# Minibinder contacts with (S)-2-haloacid dehalogenase 4A

A phenylalanine on a strand, flanked by helices rich in polar and charged side chains, marks this site on (S)-2-haloacid dehalogenase 4A from Actinomycetes. All structures and binding effects described here are computed, and none is measured.

Target sequence: MLCVFDINETLLDLAPLDDVFGSAEARRAWFAQVIHTALTITATGGYRDFAAIAGAAADEDVRPKVGPVLRGLPAHPDVPGGLTRLREAGFTLVALGNSPLATIEAQMSNSGLRDHFTAVFSAEQAGALKPAAAPYRTVLGAYPGQDAIMIAAHGWDIAGAAAAGLRTAFVERPGQRQLPGGPTADFSAPDIEVLATKLIEAGTAR

Starting minibinder, 70 residues: QEDFDLSAEGLAEFLAQLREHNPDFADFFERLASQYLRYAERGEDDAPESRALRRQLNEHIRAFRERRSQ

The predicted pose of the binder on its target:
């Protein structure tokens, strides 16, 4: 089975950006604006570099700090162990993010997660941001005939993946909810270690 | 780990295989390959961005060929 991981919030903890924006509340508001902007551009058929959106949503006095801190975000404590367990159980792990490829590679290297992943995909080369279909279809096309599950802490990513025909797993990161009235993920868990247990048990039971 | 032929000709041959079965992945791969070839054309093979693109291209080719060799 192919596990497709979202990156920001799902694998990487955004909390270090709190100091850049002055509080957790301000950082959450900034990230919500980034996502809302990305969704709006995507819904209107456009494309814009996700890093450019992130920078444009930040006030000019903090903007120079956003990129460097974003590239250096740590993994959540549950992530390395959970990824190891999935790999040892025979799952293939890939990542799919909206950030430009160079940003994702830096994030994966700096967090120490890169070697867990067989491949890293960016919406940049797909020519459209998630939740548009193209990023998900790119991953499916690279792994034809394989069952795939999207693992994400964002309801819009779950919805995009489901619409593209992936199975879905929601990671219940603080402050994140599945979309009200939207599709319910096939699995949910409070973190990646618990999710790994559920996926391993479901794969072996079936 | 064996590197694949990442010349313009080698990438074009792999792309031809992809387009037959995987149109969305073929479009993705073509964009990735074009970015890499621009660095190679400028003689910037040692740039961190070029190294990352080369790693990605080899990983994708390897994964695709391994799945089809069964």
């Amino acid at each position: 089975m192919l596990c497709v991981f979202d990156i920001n919030e799902t694998l990487l903890d955004l909390a270090p950006l709190d100091d850049v924006f002055g509080s957790a509340e301000a950082r959450r508001a900034w990230f919500a604006q980034v996502i809302h902007t990305a969704l709006t551009i995507t819904a209107t058929g456009g494309y814009r570099d996700f890093a450019a959106i992130a920078g444009a949503a930040a006030d000019e006095d903090v903007r120079p700090k956003v990129g460097p801190v974003l590239r250096g975000l740590p993994a959540h404590p549950d992530v390395p162990g959970g990824l190891t367990r999935l790999r040892e159980a025979g799952f293939t792990l890939v990542a799919l993010g909206n950030s430009p490829l160079a940003t994702i590679e830096a994030q994966m290297s700096n967090s120490g997660l890169r070697d867990h992943f067989t491949a890293v995909f960016s919406a940049e080369q797909a020519g459209a941001l998630k939740p548009a279909a193209a990023p998900y279809r790119t991953v499916l096309g690279a792994y034809p005939g394989q069952d795939a599950i999207m693992i994400a802490a964002h309801g819009w990513d779950i919805a995009g993946a489901a619409a593209a025909g992936l199975r879905t797993a929601f990671v219940e990161r603080p402050g994140q909810r599945q979309l009200p009235g939207g599709p319910t993920a096939d699995f949910s868990a409070p973190d990646i270690e618990v999710l790994a247990t559920k996926l391993i048990e479901a794969g072996t039971a079936r | 780990q064996e590197d694949f032929d990442l010349s313009a000709e080698g990438l074009a041959e792999f792309l031809a295989q992809l387009r037959e079965h995987n149109p969305d992945f073929a479009d993705f791969f073509e964009r990735l390959a074009s970015q890499y070839l621009r660095y190679a054309e400028r003689g910037e093979d040692d740039a961190p961005e070029s190294r990352a693109l080369r790693r990605q291209l080899n990983e994708h080719i390897r994964a695709f060929r391994e799945r089809r060799s069964q």

The starting design has no reliable predicted placement on the target. Each new design makes its swaps in the binder that is the running best, and is compared with it.

## Binder helix 2

The Q35R design ranks lower than the start. Neither glutamine nor arginine at this helix 2 position gives a dependable pose, so contacts cannot explain the difference. The swap is dropped.

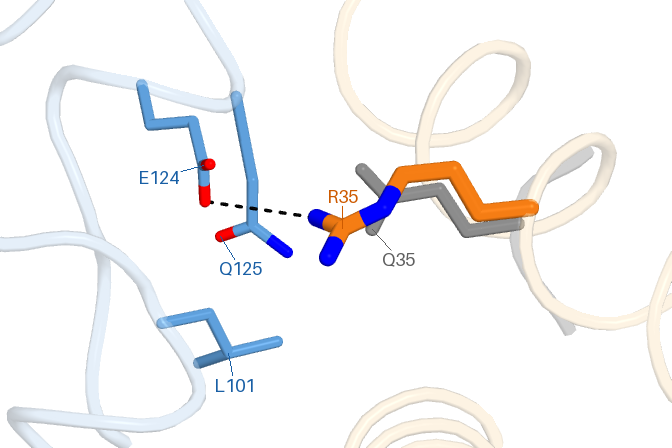
Q35R with target L101, E124 and Q125; close-ups show the old side chain in gray, the new one in orange and target residues in blue. Here and below, any dashes link polar atoms that lie close in one sampled model; only those that persist from model to model count as bonds in the text.

For F28R, the predicted effect is negative. An aromatic ring gives way to a flexible, charged chain, and the binder's placement stays uncertain. The start remains the running best.

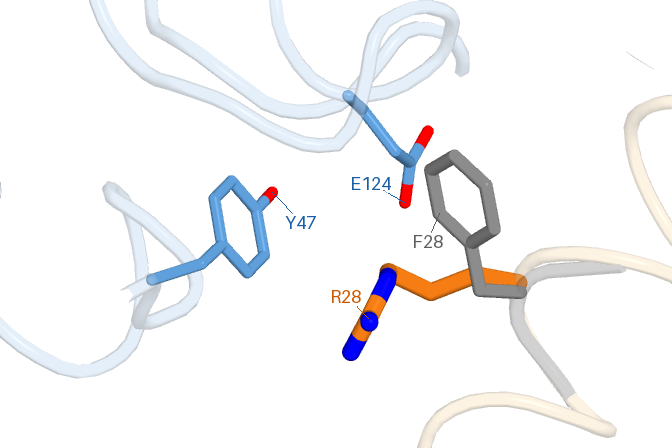
F28R with target Y47 and E124, the old binder laid onto the new pose.

F28Y is predicted to bind far better. The binder now has a defined pose, with Y28 nestled against target F121, Q125, A126 and T138 and hydrogen bonded to the backbone of target S122. Tyrosine differs from phenylalanine only by a hydroxyl, so that bond probably fixes the ring in place. This design becomes the running best.

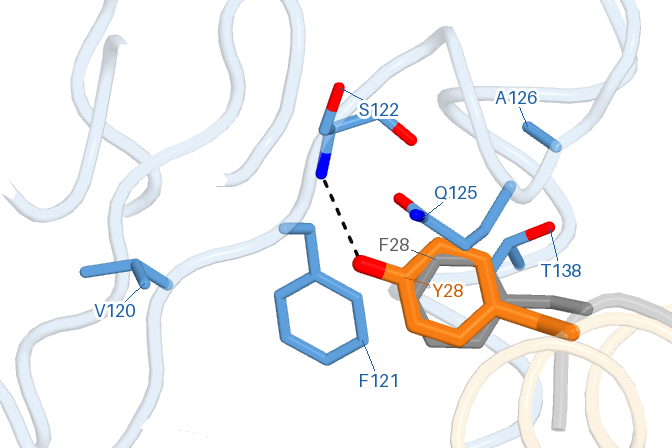
F28Y with target V120, F121, S122, Q125, A126 and T138.

Combining F25L and R31H gives a much poorer predicted binder. F25 lies against target F121, G141 and A142, whereas the smaller leucine reaches only A142. H31 keeps the arginine's contacts with target Q125, while binder R67 loses target Y143. Reduced packing is a plausible cause, though this design does not separate the swaps.

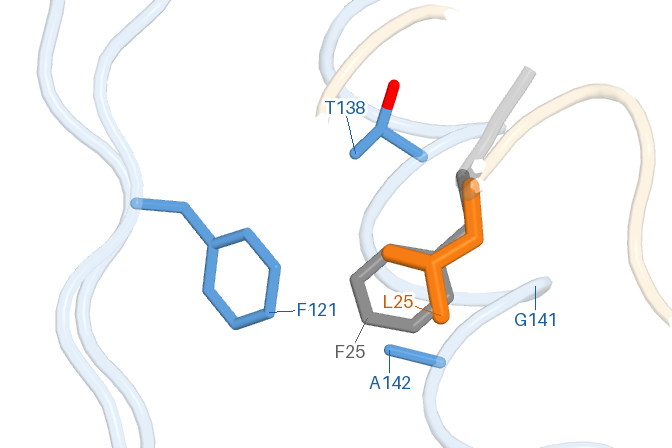
F25L with target F121, T138, G141 and A142.

Y28L with R67E, a helix 3 swap, ranks far lower. Leucine cannot make the tyrosine's hydrogen bond, and glutamate reverses the charge of a residue that bonds to the backbone of target A142 and rests on Y143 and P144. The pose becomes uncertain, and either swap could be responsible.

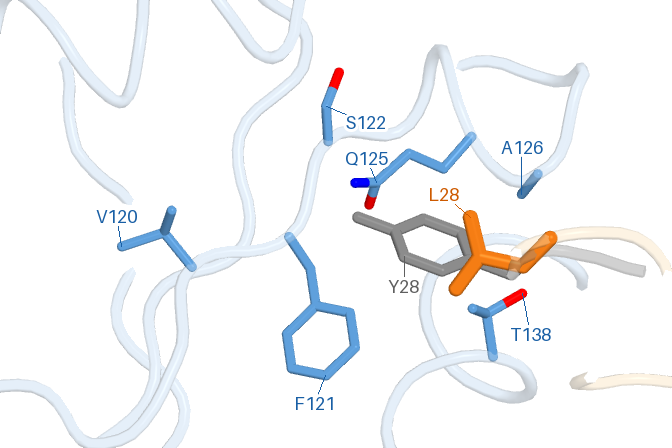
Y28L with target V120, F121, S122, Q125, A126 and T138.

D24H is predicted to be severely damaging. D24 sits against target R137 in a salt bridge, which a mostly neutral histidine is poorly suited to replace. No reliable pose remains, suggesting that this charge pair helps position helix 2.

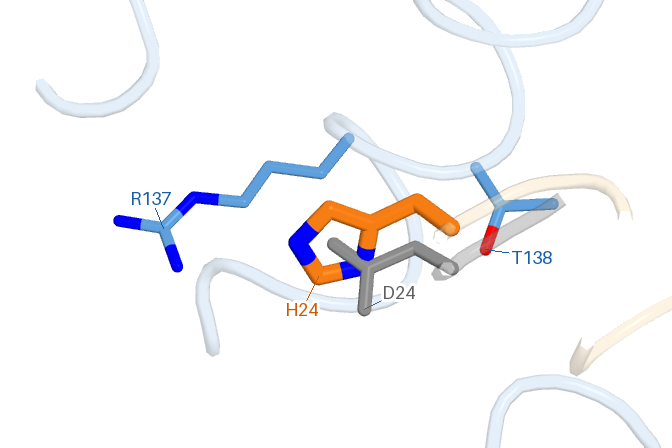
D24H with target R137 and T138.

Together, Y28F and R31M have a strongly negative predicted effect. They remove the hydroxyl at position 28 and the arginine that bonds to the backbone of target Q125, and the binder loses its defined placement. This agrees with the behavior of F28 in the start, although R31M may contribute.

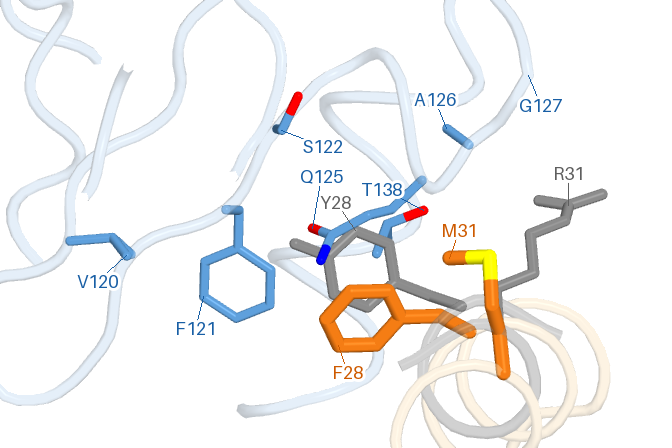
Y28F and R31M with target V120, F121, S122, Q125, A126, G127 and T138.

The design carrying Y28V and L53P is predicted to bind far worse. Valine has neither the reach nor the hydroxyl of tyrosine. L53 only grazes target L101, but proline there could disrupt binder helix 3. Either change might account for the lack of a settled pose.

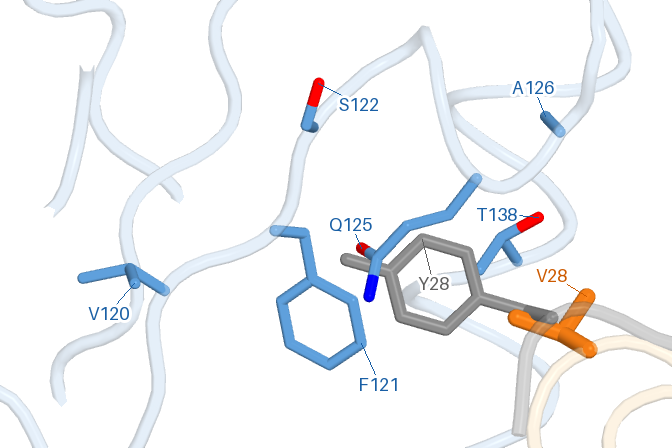
Y28V with target V120, F121, S122, Q125, A126 and T138.

L32Q ranks much lower. L32, a helical turn from Y28, leans on target Q125, and with polar glutamine in its place the binder no longer docks reliably. The position appears to need nonpolar surface.

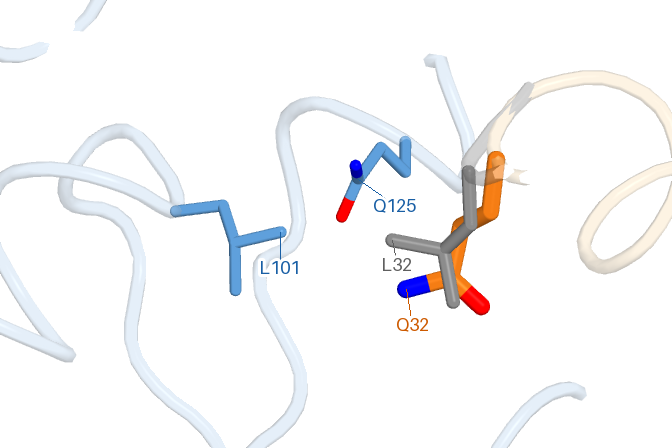
L32Q with target L101 and Q125.

L32F makes a far poorer predicted binder. The leucine's contact with target Q125 again gives way to an uncertain pose. Phenylalanine is nonpolar too, so leucine's size and shape probably matter as well. The running best still carries only F28Y.

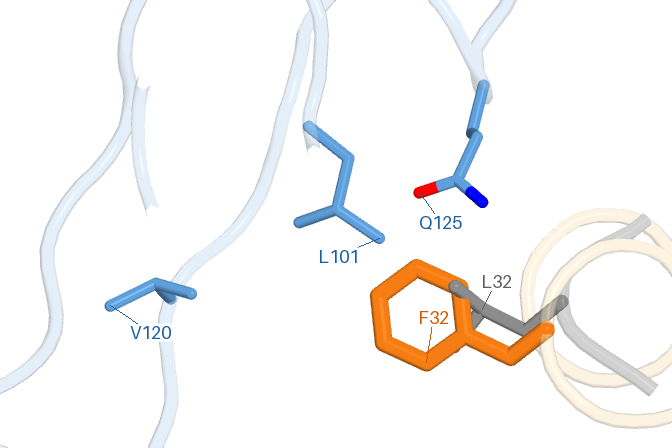
L32F with target L101, V120 and Q125.

## The backbone at target G141 and Q125

N22S, in the loop before helix 2, is predicted to be advantageous. Asparagine simply rests on target G141, while serine keeps that contact and hydrogen bonds to its backbone. The shorter side chain may fit better against a glycine, whose backbone is easy to approach. Elsewhere, binder F64 gains contact with target P144, and binder R67 loses its bond to target A142. N22S joins the running best.

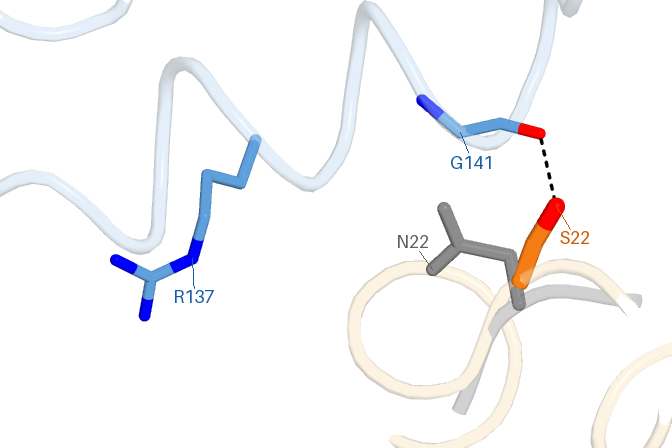
N22S with target R137 and G141.

On its own, R31H is predicted to bind worse. In this running best, R31 hydrogen bonds to the backbone of target Q125 and A126. Histidine still touches Q125 but loses that bonding, probably for lack of reach. The penalty is milder than in the earlier pairing with F25L, which hints that F25L adds a cost, though the backgrounds differ.

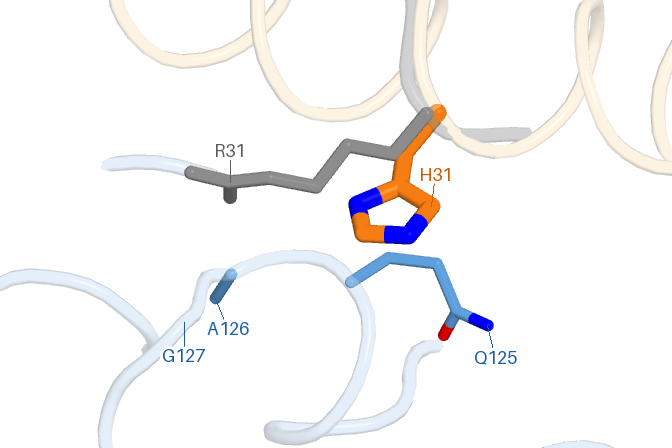
R31H with target Q125, A126 and G127.

## Binder helix 3 alongside helix 2

The predicted effect of H60R is strongly negative. Both side chains contact target F121, but binder F25 loses its hold on F121, and binder R55 loses its contact with target R114 and its salt bridge to target D115. The longer, charged arginine may shift how both helices sit.

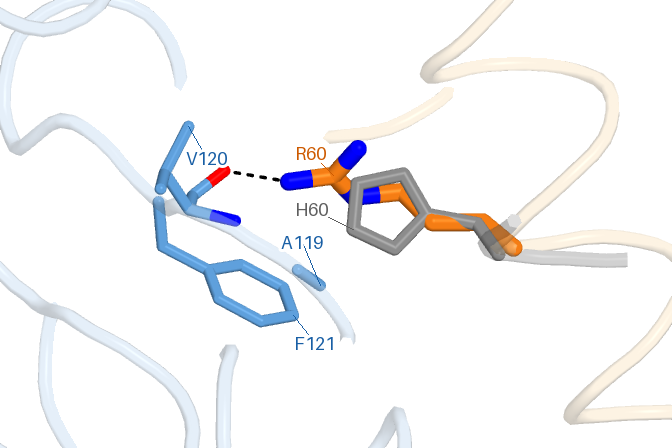
H60R with target A119, V120 and F121.

E49D is predicted to be tolerated, ranking about level with the running best. E49, on helix 3, has no lasting target contact, and aspartate keeps its charge while only brushing target A102. The swap is not carried forward.

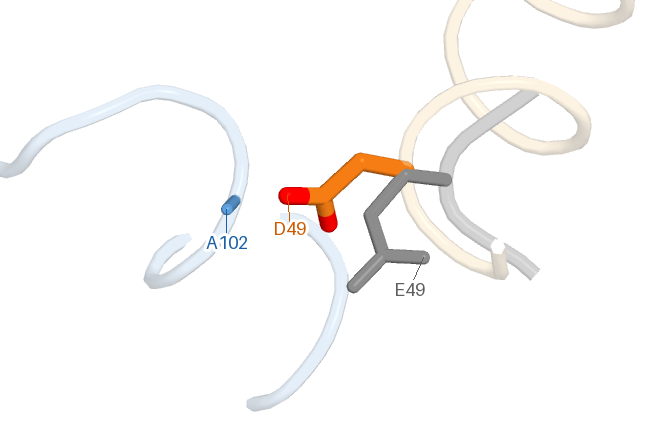
E49D with target A102.

Y28Q plus R31L is predicted to be highly damaging. Glutamine can hydrogen bond but has no ring to set against target F121, and leucine cannot copy the arginine's bonds to the backbone of target Q125 and A126. No dependable pose remains, and each swap's share is unknown.

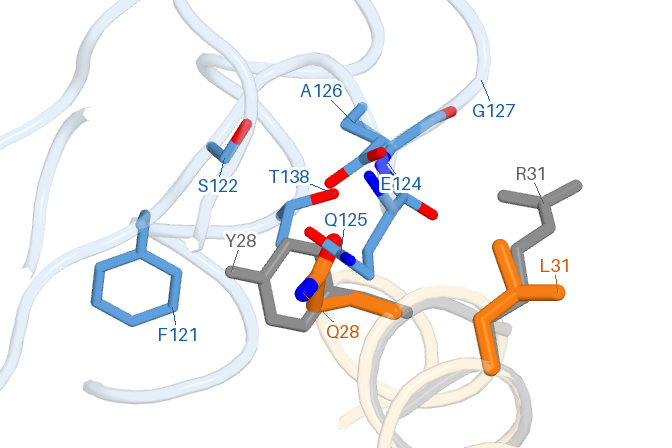
Y28Q and R31L laid onto the earlier design's pose, with target F121, S122, E124, Q125, A126, G127 and T138.

## The edges of the interface

With Q35R and R67A, the design ranks higher. Q35 hydrogen bonds to target Q125, whereas R35 only skims target E124 and Q125. R67 at this stage bonds to target T92 and contacts Y143 and Q146, while the small alanine sits against target Y143 and P144. Binder R68 gains target P144, and binder F25 exchanges target F121 for T138.

The end of helix 3 may settle more snugly on the target loop, but the contacts do not clearly explain the gain. Neither swap can take sole credit, since Q35R appears alone only in a binder without a defined pose. Both enter the running best.

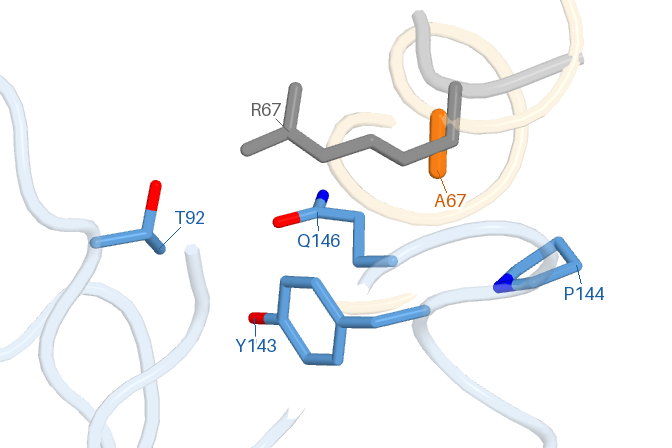
R67A with target T92, Y143, P144 and Q146.

S34D leaves predicted binding essentially unchanged. Neither serine nor aspartate at this helix 2 position makes a persistent target contact, which likely explains why the added charge matters little. The running best stays as it is.

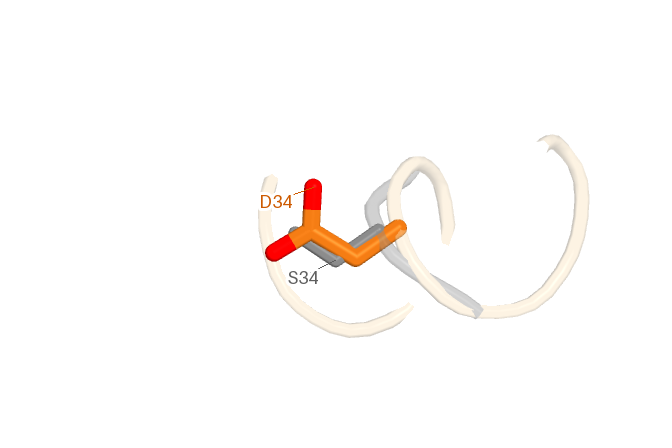
S34D, with no target residue close enough to be drawn.

Q56S with A63G ranks about the same. Q56 lies against target L101 and hydrogen bonds to target E105, while serine hardly reaches L101. A63 rests on target Y143, while glycine makes only glancing contact with A142 and Y143. Binder E59 gains contact with target A119, which may compensate, or the lost contacts may contribute little. Neither swap is kept.

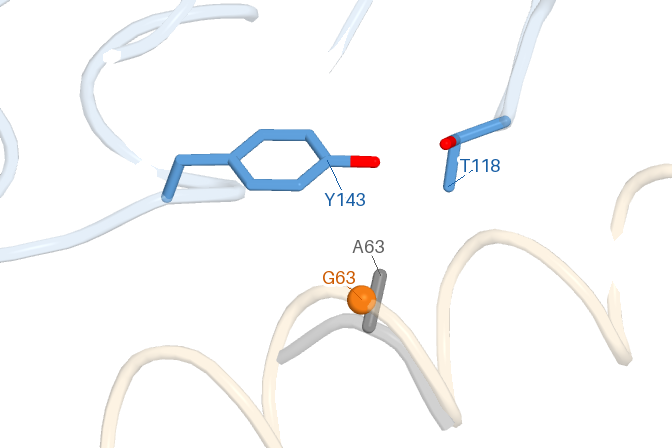
A63G with target T118 and Y143.

## The whole interface

The best design overall carries N22S, F28Y, Q35R and R67A. It ranks far higher than the start, and its interface is predicted with confidence.

Final sequence: QEDFDLSAEGLAEFLAQLREHSPDFADYFERLASRYLRYAERGEDDAPESRALRRQLNEHIRAFREARSQ

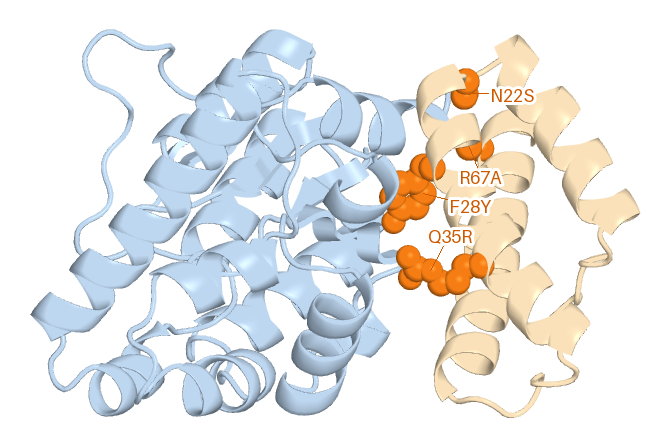
The final complex, with the target in pale blue, the binder in pale orange and side chains that differ from the start as orange spheres.

Above all, the predictions favor tyrosine at binder position 28, with its ring against target F121 and a hydrogen bond to the backbone of target S122. Around it, they favor aspartate at 24 to pair with target R137, arginine at 31 to reach the backbone of target Q125, and leucine at 32. Serine at 22 suits the backbone of target G141, and histidine at 60 is preferred to arginine beside target F121. Phenylalanine at 25, and arginine at 35 with alanine at 67, are also favored, although that evidence comes from paired swaps.

Positions 34, 49, 56 and 63 tolerate the swaps tried. The predictions argue against removing the hydroxyl or ring at 28, losing the negative charge at 24, shortening the arginine at 31, or placing glutamine or phenylalanine at 32.